# Side-chain swaps in a nanobody against a bacterial toxin

The starting design was a nanobody modelled against a largely helical surface of its target, a bacterial toxin or one domain of it.

Target sequence: MASYKLSSAAESDLKRIWFRGLDEFGETQADAYYYRFIERFEQLAEQPYIAPAVDDIRQGYRRAVCGVDNIYYRIHGDSIKIMRVLGRQDAQLNL

Starting nanobody: EVQLVESGGGVVQPGGSLRLSCVASRIDISTSIMAWYRQTPGNQRDWLATIFLDDITAYADSVKGRFTVSRDNAKNTVYLQMNSLRPEDTALYYCRDGKGDYWGQGTLVTVSS

Modelled complex:
């Protein structure tokens, strides 16, 4: 059974994204986008190597796209750990 | 078909506490973002607290430190523990399910001396 876990930084990233969605578009759209992340995390847990490695950005990380954000994760045996969820500009400043 | 039923509202003195419950039927709250809102007459609903699928929580500044959202997936129930209540907390309190965008009918909280 494939699984994922969130780092504390990734939890904060998702909350920040959710708050921006709530403020700009309302609760329905903020929730829908959050559920897209959950679906994407589950897909990545099932196929951990489908997204490219980005060792040149951060050793051991892989990068997948969800909407306008990038998901950065590591593989831990039979599971993955979501390390960050960042937009294009945020990745340059926070990785 | 989906129903959210809030309860636990009532009249309480300033400084008091109440625990609100939101019992869901025909939806599994363990896979839903659940939230609490409140509304006073003539105003829009104000967001108060959200509990995400992995029990991460977020709070509006006005209630942070006083209110706590939690859930019991076995009972399909979301809770809002409200402490240190103030007269400005008087409102109709709603539970919301983010998966299907369902709302309850609300439970009234009155804080007065």
């Amino acid at each position: 059974m494939a699984s994922y876990k969130l780092s504390s930084a990734a939890e904060s990233d998702l909350k920040r994204i959710w708050f921006r969605g709530l403020d700009e578009f309302g609760e329905t759209q903020a929730d829908a986008y959050y559920y897209r992340f959950i679906e994407r995390f589950e897909q990545l847990a099932e196929q951990p190597y489908i997204a490219p490695a980005v060792d040149d950005i951060r050793q051991g990380y892989r990068r997948a796209v969800c909407g306008v954000d990038n998901i950065y994760y590591r593989i831990h045996g039979d599971s993955i750990k979501i390390m960050r969820v960042l937009g294009r500009q945020d990745a340059q400043l926070n990785l | 078909e989906v129903q959210l039923v809030e309860s636990g509202g009532g009249v309480v003195q300033p400084g008091g506490s109440l625990r609100l419950s939101c019992v869901a039927s025909r939806i599994d709250i363990s896979t839903s973002i659940m939230a609490w809102y409140r509304q006073t007459p003539g105003n829009q609903r104000d967001w108060l607290a959200t509990i995400f699928l992995d029990d991460i929580t977020a709070y509006a500044d006005s209630v942070k430190g006083r209110f706590t959202v939690s859930r019991d997936n076995a009972k399909n129930t979301v809770y809002l523990q409200m402490n240190s209540l103030r007269p400005e907390d008087t409102a109709l309190y709603y539970c919301r399910d983010g998966k299907g965008d369902y709302w309850g009918q609300g439970t009234l909280v009155t804080v007065s001396s």

Residues are numbered sequentially along each chain, not by an antibody scheme. All structures and effects on binding described here were computed, and none was measured.

The binder's framework residue Trp47 lay across target Trp18, Phe19 and Leu22. In CDR2, Thr50 and Phe52 also met Trp18, Leu53 rested against target Ile38, and Ile56 against target Glu11 and Lys15. Ile33 of CDR1 nestled among target Asp31, Tyr34 and Tyr35, while Arg96 of CDR3 formed a salt bridge with that aspartate. Each trial altered the parent sequence, meaning the best design up to that point.

## Trial 1: S32K+L53F+T57V

Predicted binding was greatly reduced by S32K+L53F+T57V. In the parent, binder Ser32 had grazed target Tyr35, Leu53 had rested against target Ile38, and the backbone of Thr57 had hydrogen-bonded to target Lys15. The variant could not be placed reliably, so neither its contacts nor the responsible swap could be identified.

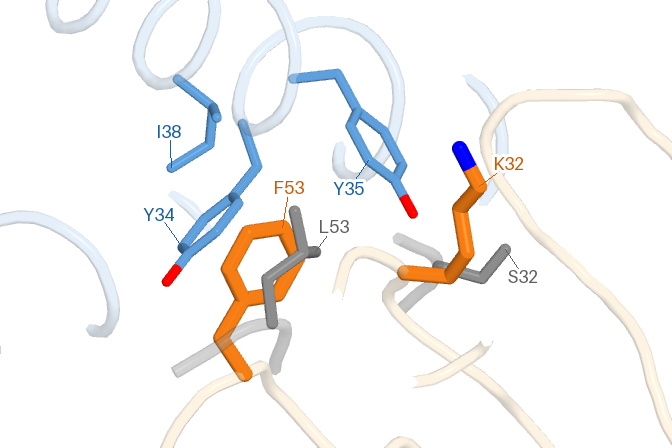
L53F and S32K near target Tyr34, Tyr35 and Ile38, with old side chains in gray, new ones in orange and target residues in blue. Each close-up shows one of several predicted models, with close polar atoms joined by dashes; only those that persist from model to model count as bonds in the text.

## Trial 2: S32D+R96T

The S32D+R96T variant was predicted to bind far more weakly. Binder Asp32 gained a hydrogen bond to target Tyr35, and framework Tyr37 gained one to target Glu27. However, the short, neutral Thr96 only brushed Glu27 and could not replace the salt bridge to target Asp31. Removing a positive charge from this acidic patch may have outweighed the gains, although neither swap was tried alone.

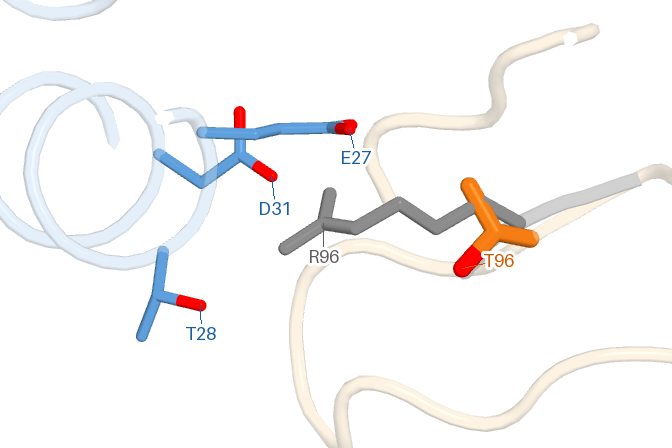
R96T beside target Glu27, Thr28 and Asp31.

## Trial 3: F52W+G98D

F52W+G98D sharply reduced predicted binding and left the pose uncertain. Binder Phe52 had lain against target Trp18 and Tyr34, with Gly98 of CDR3 just reaching target Asp31 and Tyr35. A larger ring might have crowded the aromatic pair, and a new carboxylate might have repelled Asp31, but both explanations remained conjecture.

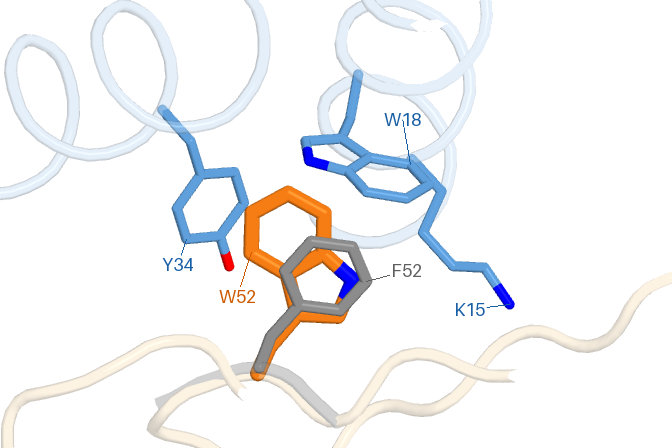
F52W, with the variant overlaid on the earlier pose, near target Lys15, Trp18 and Tyr34.

## Trial 4: A58P

With A58P alone, the nanobody was predicted to bind much worse. Binder Ala58, in CDR2, had touched target Phe19. Proline restricts the backbone and removes an amide hydrogen, which this parent may have accommodated poorly, but no dependable pose emerged to show a cause.

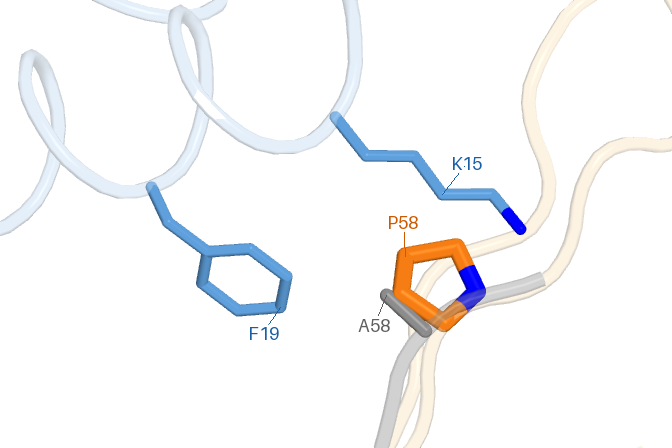
A58P beside target Lys15 and Phe19.

## Trial 5: T50L

T50L also brought a large drop in predicted binding, with no trustworthy placement of the nanobody. Binder Thr50 had sat against target Trp18. Leucine is more hydrophobic, but it is also longer and lacks the hydroxyl, so the space beside that ring may have suited the compact threonine better.

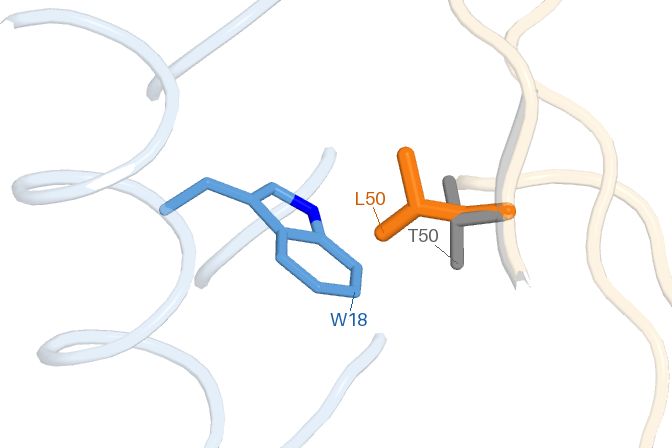
T50L, with the variant overlaid on the earlier pose, beside target Trp18.

## Trial 6: T31M+S32I+K99I

Predicted binding fell steeply with T31M+S32I+K99I. Binder Thr31 and Ser32 had skimmed target Tyr35, while Lys99 had lain against it and hydrogen-bonded to it through the backbone. Making all three hydrophobic yielded no convincing complex, and their effects could not be separated.

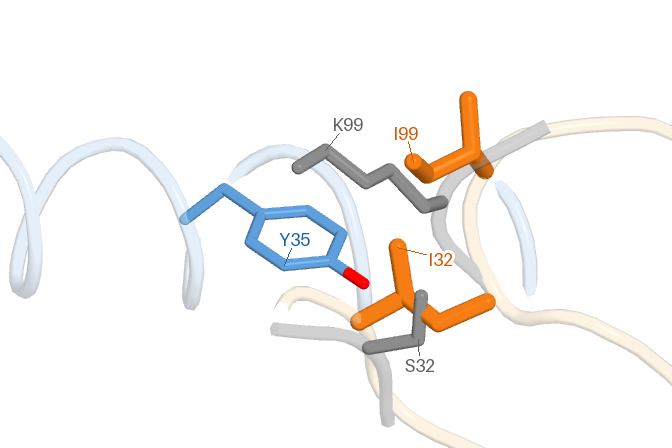
K99I and S32I around target Tyr35.

## Trial 7: F52I+L53F+R96H

The F52I+L53F+R96H variant was predicted to bind far worse, and its pose shifted. Binder Ile52 still met target Trp18 and Tyr34, but Phe53 left target Ile38 for Leu6, Glu11, Leu14 and Tyr34. His96 made no lasting contact in place of the arginine's salt bridge, and binder Trp47 came away from target Trp18, Phe19 and Leu22. New contacts, including a salt bridge from binder Lys99 to target Glu42, apparently could not compensate. The starting design remained the parent sequence.

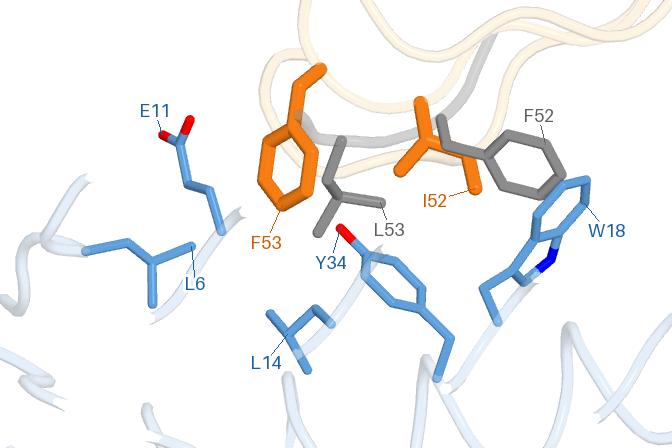
L53F and F52I, with the old binder overlaid on the new pose, near target Leu6, Glu11, Leu14, Trp18 and Tyr34.

## Trial 8: T31R+L53I+D54H

Predicted binding was improved by T31R+L53I+D54H, which became the parent sequence. Where binder Thr31 had only grazed target Tyr35, Arg31 formed a salt bridge with target Glu42. Ile53 kept the contact with target Ile38 and added Tyr35. Asp54 had scarcely reached target Leu6, whereas His54 lay against the strand residues Tyr4 and Leu6 and hydrogen-bonded to Tyr4.

Elsewhere, binder Tyr37 and Arg96 gained hydrogen bonds to target Glu27 and Thr28, respectively. The broader interface plausibly explained the gain, though this trial could not divide the credit.

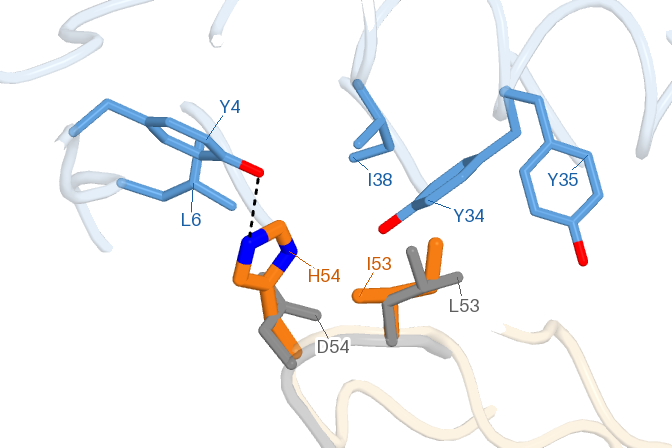
D54H and L53I near target Tyr4, Leu6, Tyr34, Tyr35 and Ile38.

## Trial 9: R31K+G98L

R31K+G98L was predicted to bind much more weakly than the new parent. Binder Lys31 kept the positive charge but lost the salt bridge to target Glu42, perhaps because lysine lacks arginine's reach and broad charged end. Leu98 pressed against target Asp31, which glycine had hardly touched, while binder Ile33 lost that contact and Arg96 lost its bond to target Thr28. Either swap could have been costly.

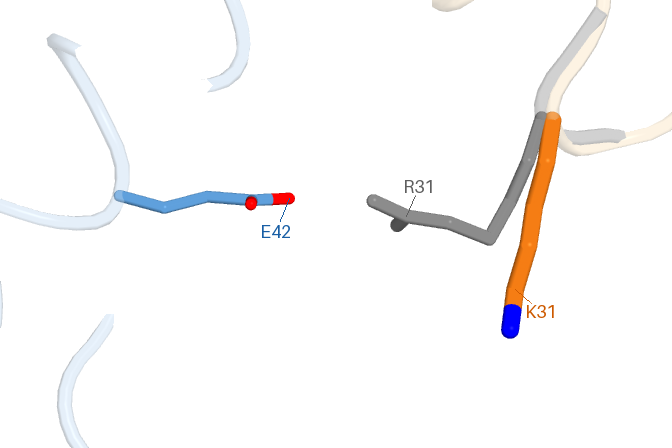
R31K and target Glu42.

## Trial 10: H54I

The single swap H54I reduced predicted binding. Binder Ile54 still lay against target Tyr4 and Leu6, but its hydrocarbon side chain could not reproduce histidine's hydrogen bond to Tyr4. This suggested that the site rewarded a polar group as well as close packing, and His54 was retained.

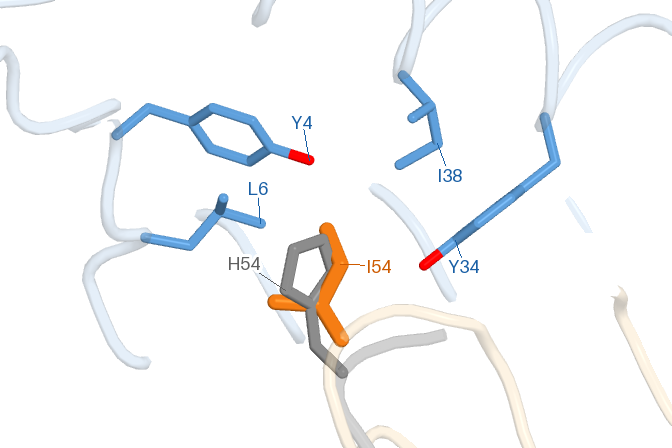
H54I among target Tyr4, Leu6, Tyr34 and Ile38.

## Trial 11: F52L

With F52L, the nanobody was predicted to bind more tightly, and the swap was carried forward. Binder Leu52 met target Trp18 and Tyr34 just as phenylalanine had. The gains appeared nearby: the backbone of binder Ile53 hydrogen-bonded to Tyr34, and Ala58 reached Trp18. The smaller side chain probably let CDR2 settle closer, a reading consistent with the poor showing of the tryptophan variant. Ile52 had appeared only alongside other swaps, so its own effect was unknown.

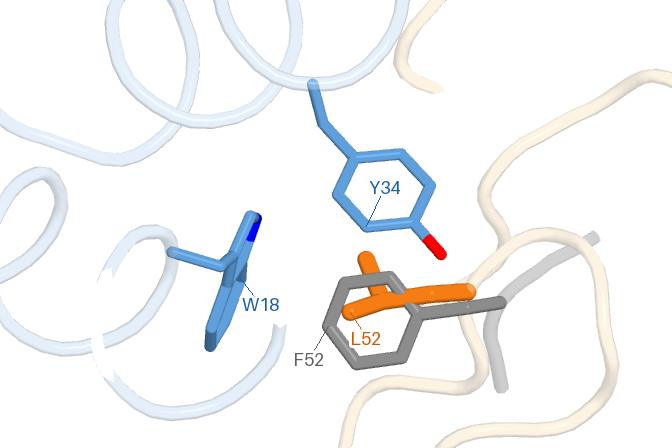
F52L beside target Trp18 and Tyr34.

## Trial 12: I53P

I53P was predicted to bind worse than the parent. Binder Pro53 preserved the backbone hydrogen bond to target Tyr34 and lay against that residue, but gave up isoleucine's contacts with target Tyr35 and Ile38. Proline's ring folds back onto its own backbone and probably could not extend far enough to cover that hydrophobic surface.

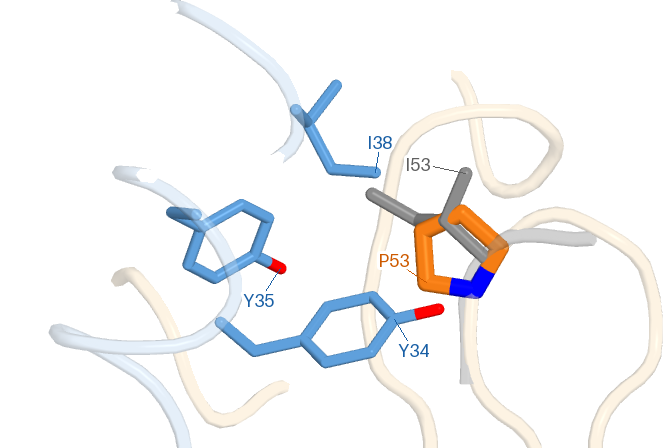
I53P near target Tyr34, Tyr35 and Ile38.

## Trial 13: I56L

Predicted binding was also reduced by I56L. Binder Ile56 had touched target Glu11, Leu14 and Lys15, whereas Leu56 no longer reached Leu14. The two side chains are isomers, so the likely cause was shape: branching next to the backbone seemed to fit this helix face better.

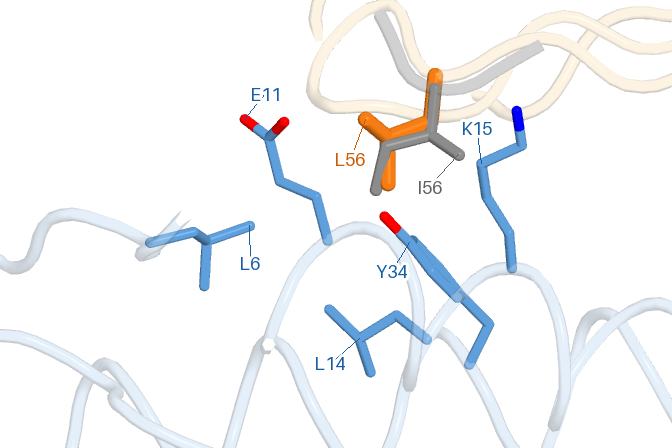
I56L among target Leu6, Glu11, Leu14, Lys15 and Tyr34.

## Trial 14: I33L+Y59R+R96N

I33L+Y59R+R96N caused a large loss of predicted binding. Binder Leu33 kept isoleucine's contacts with target Asp31, Tyr34 and Tyr35. Arg59 found no steady partner where tyrosine had brushed target Phe19, and Asn96 lost the salt bridge to Asp31. Binder Ile53 moved from Tyr35 to Tyr34, and the backbone of Asp97 gained a hydrogen bond to Tyr35. The missing charge at position 96 was again a suspect, though not an isolated one.

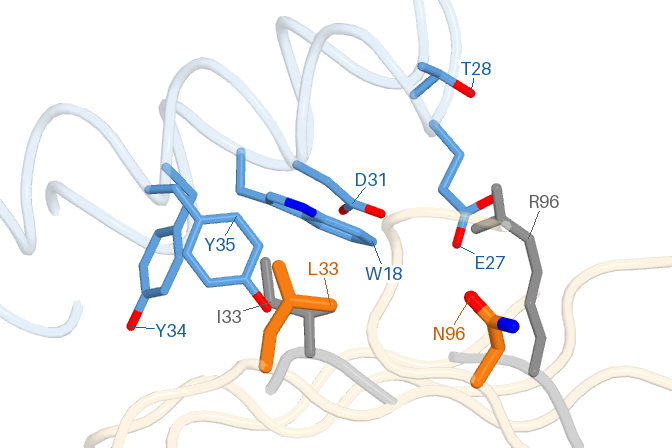
I33L and R96N near target Trp18, Glu27, Thr28, Asp31, Tyr34 and Tyr35.

## Trial 15: S32R+A58P

The S32R+A58P variant was predicted to bind better and became the parent sequence. Binder Arg32 only skimmed target Tyr35, as serine had, and Pro58 met target Trp18 and Phe19, as alanine had. Binder Thr57 lost its backbone hydrogen bond to target Lys15, and Arg96 lost its salt bridge to target Asp31, so the contacts did not explain the gain.

A58P had been strongly unfavorable in trial 4. The different outcome could have come from Arg32, from the swaps accepted in between, or from both.

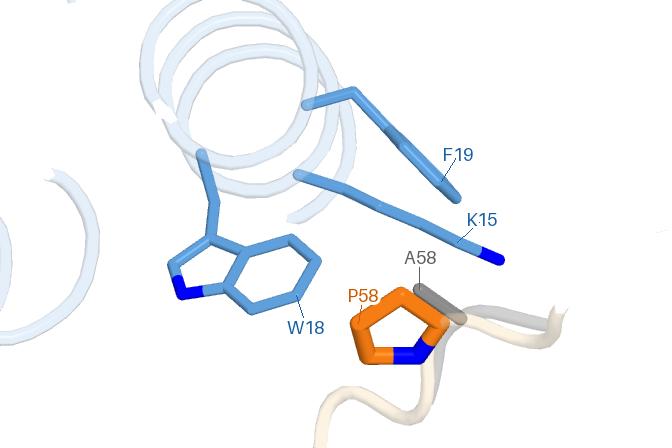
A58P near target Lys15, Trp18 and Phe19.

## Trial 16: R32Q+I33L+K99G

Predicted binding was greatly reduced by R32Q+I33L+K99G. Binder Gln32 gained a hydrogen bond to target Tyr35 and Leu33 kept the existing contacts, but Gly99 had no side chain to lay against Tyr35 as lysine had. Lost packing, a looser CDR3 and the removal of two positive charges could each have contributed.

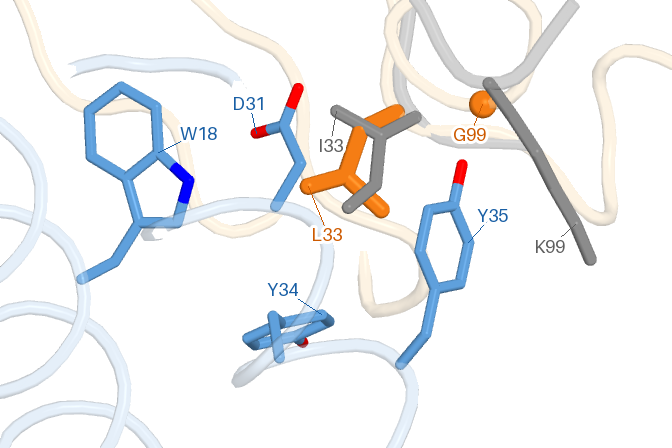
I33L and K99G near target Trp18, Asp31, Tyr34 and Tyr35.

## The final design

The best design overall came from trial 15 and carried T31R+S32R+F52L+L53I+D54H+A58P. It was predicted to bind far better than the starting nanobody, with a confidently modelled interface.

Final sequence: EVQLVESGGGVVQPGGSLRLSCVASRIDISRRIMAWYRQTPGNQRDWLATILIHDITPYADSVKGRFTVSRDNAKNTVYLQMNSLRPEDTALYYCRDGKGDYWGQGTLVTVSS

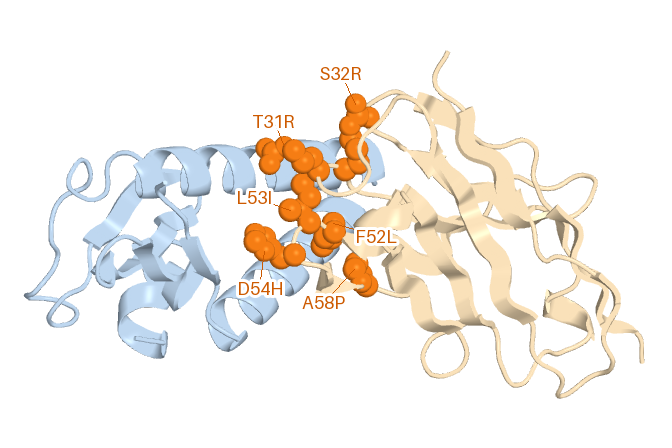
The whole final complex, with the target in pale blue, the binder in pale orange and side chains that differ from the start as orange spheres.

## What this target wants from a binder

The predictions favored closely fitted cover for the target's aromatic residues. Binder Trp47, Thr50, Leu52 and Pro58 surrounded target Trp18, while Ile33, Ile53 and Lys99 covered target Tyr35. Shape appeared to matter as much as hydrophobicity: threonine was preferred to leucine at position 50, leucine to phenylalanine at 52, isoleucine to proline at 53, and isoleucine to leucine at 56. Proline at 58 was favored only in combination with other swaps.

Around this core, the models favored complementary polar groups. Binder His54 supplied packing and a hydrogen bond to target Tyr4, and Arg31 paired with target Glu42. In the final model, target Glu27 formed a salt bridge with binder Arg96 and a hydrogen bond with Tyr37.

The predictions argued against extra bulk at binder positions 50, 52 and 98, and against replacing Arg31, Arg96 or Lys99, although much of that evidence came from combined swaps. They also gave no support to new contacts won at the price of pulling Trp47 away from target Trp18, Phe19 and Leu22.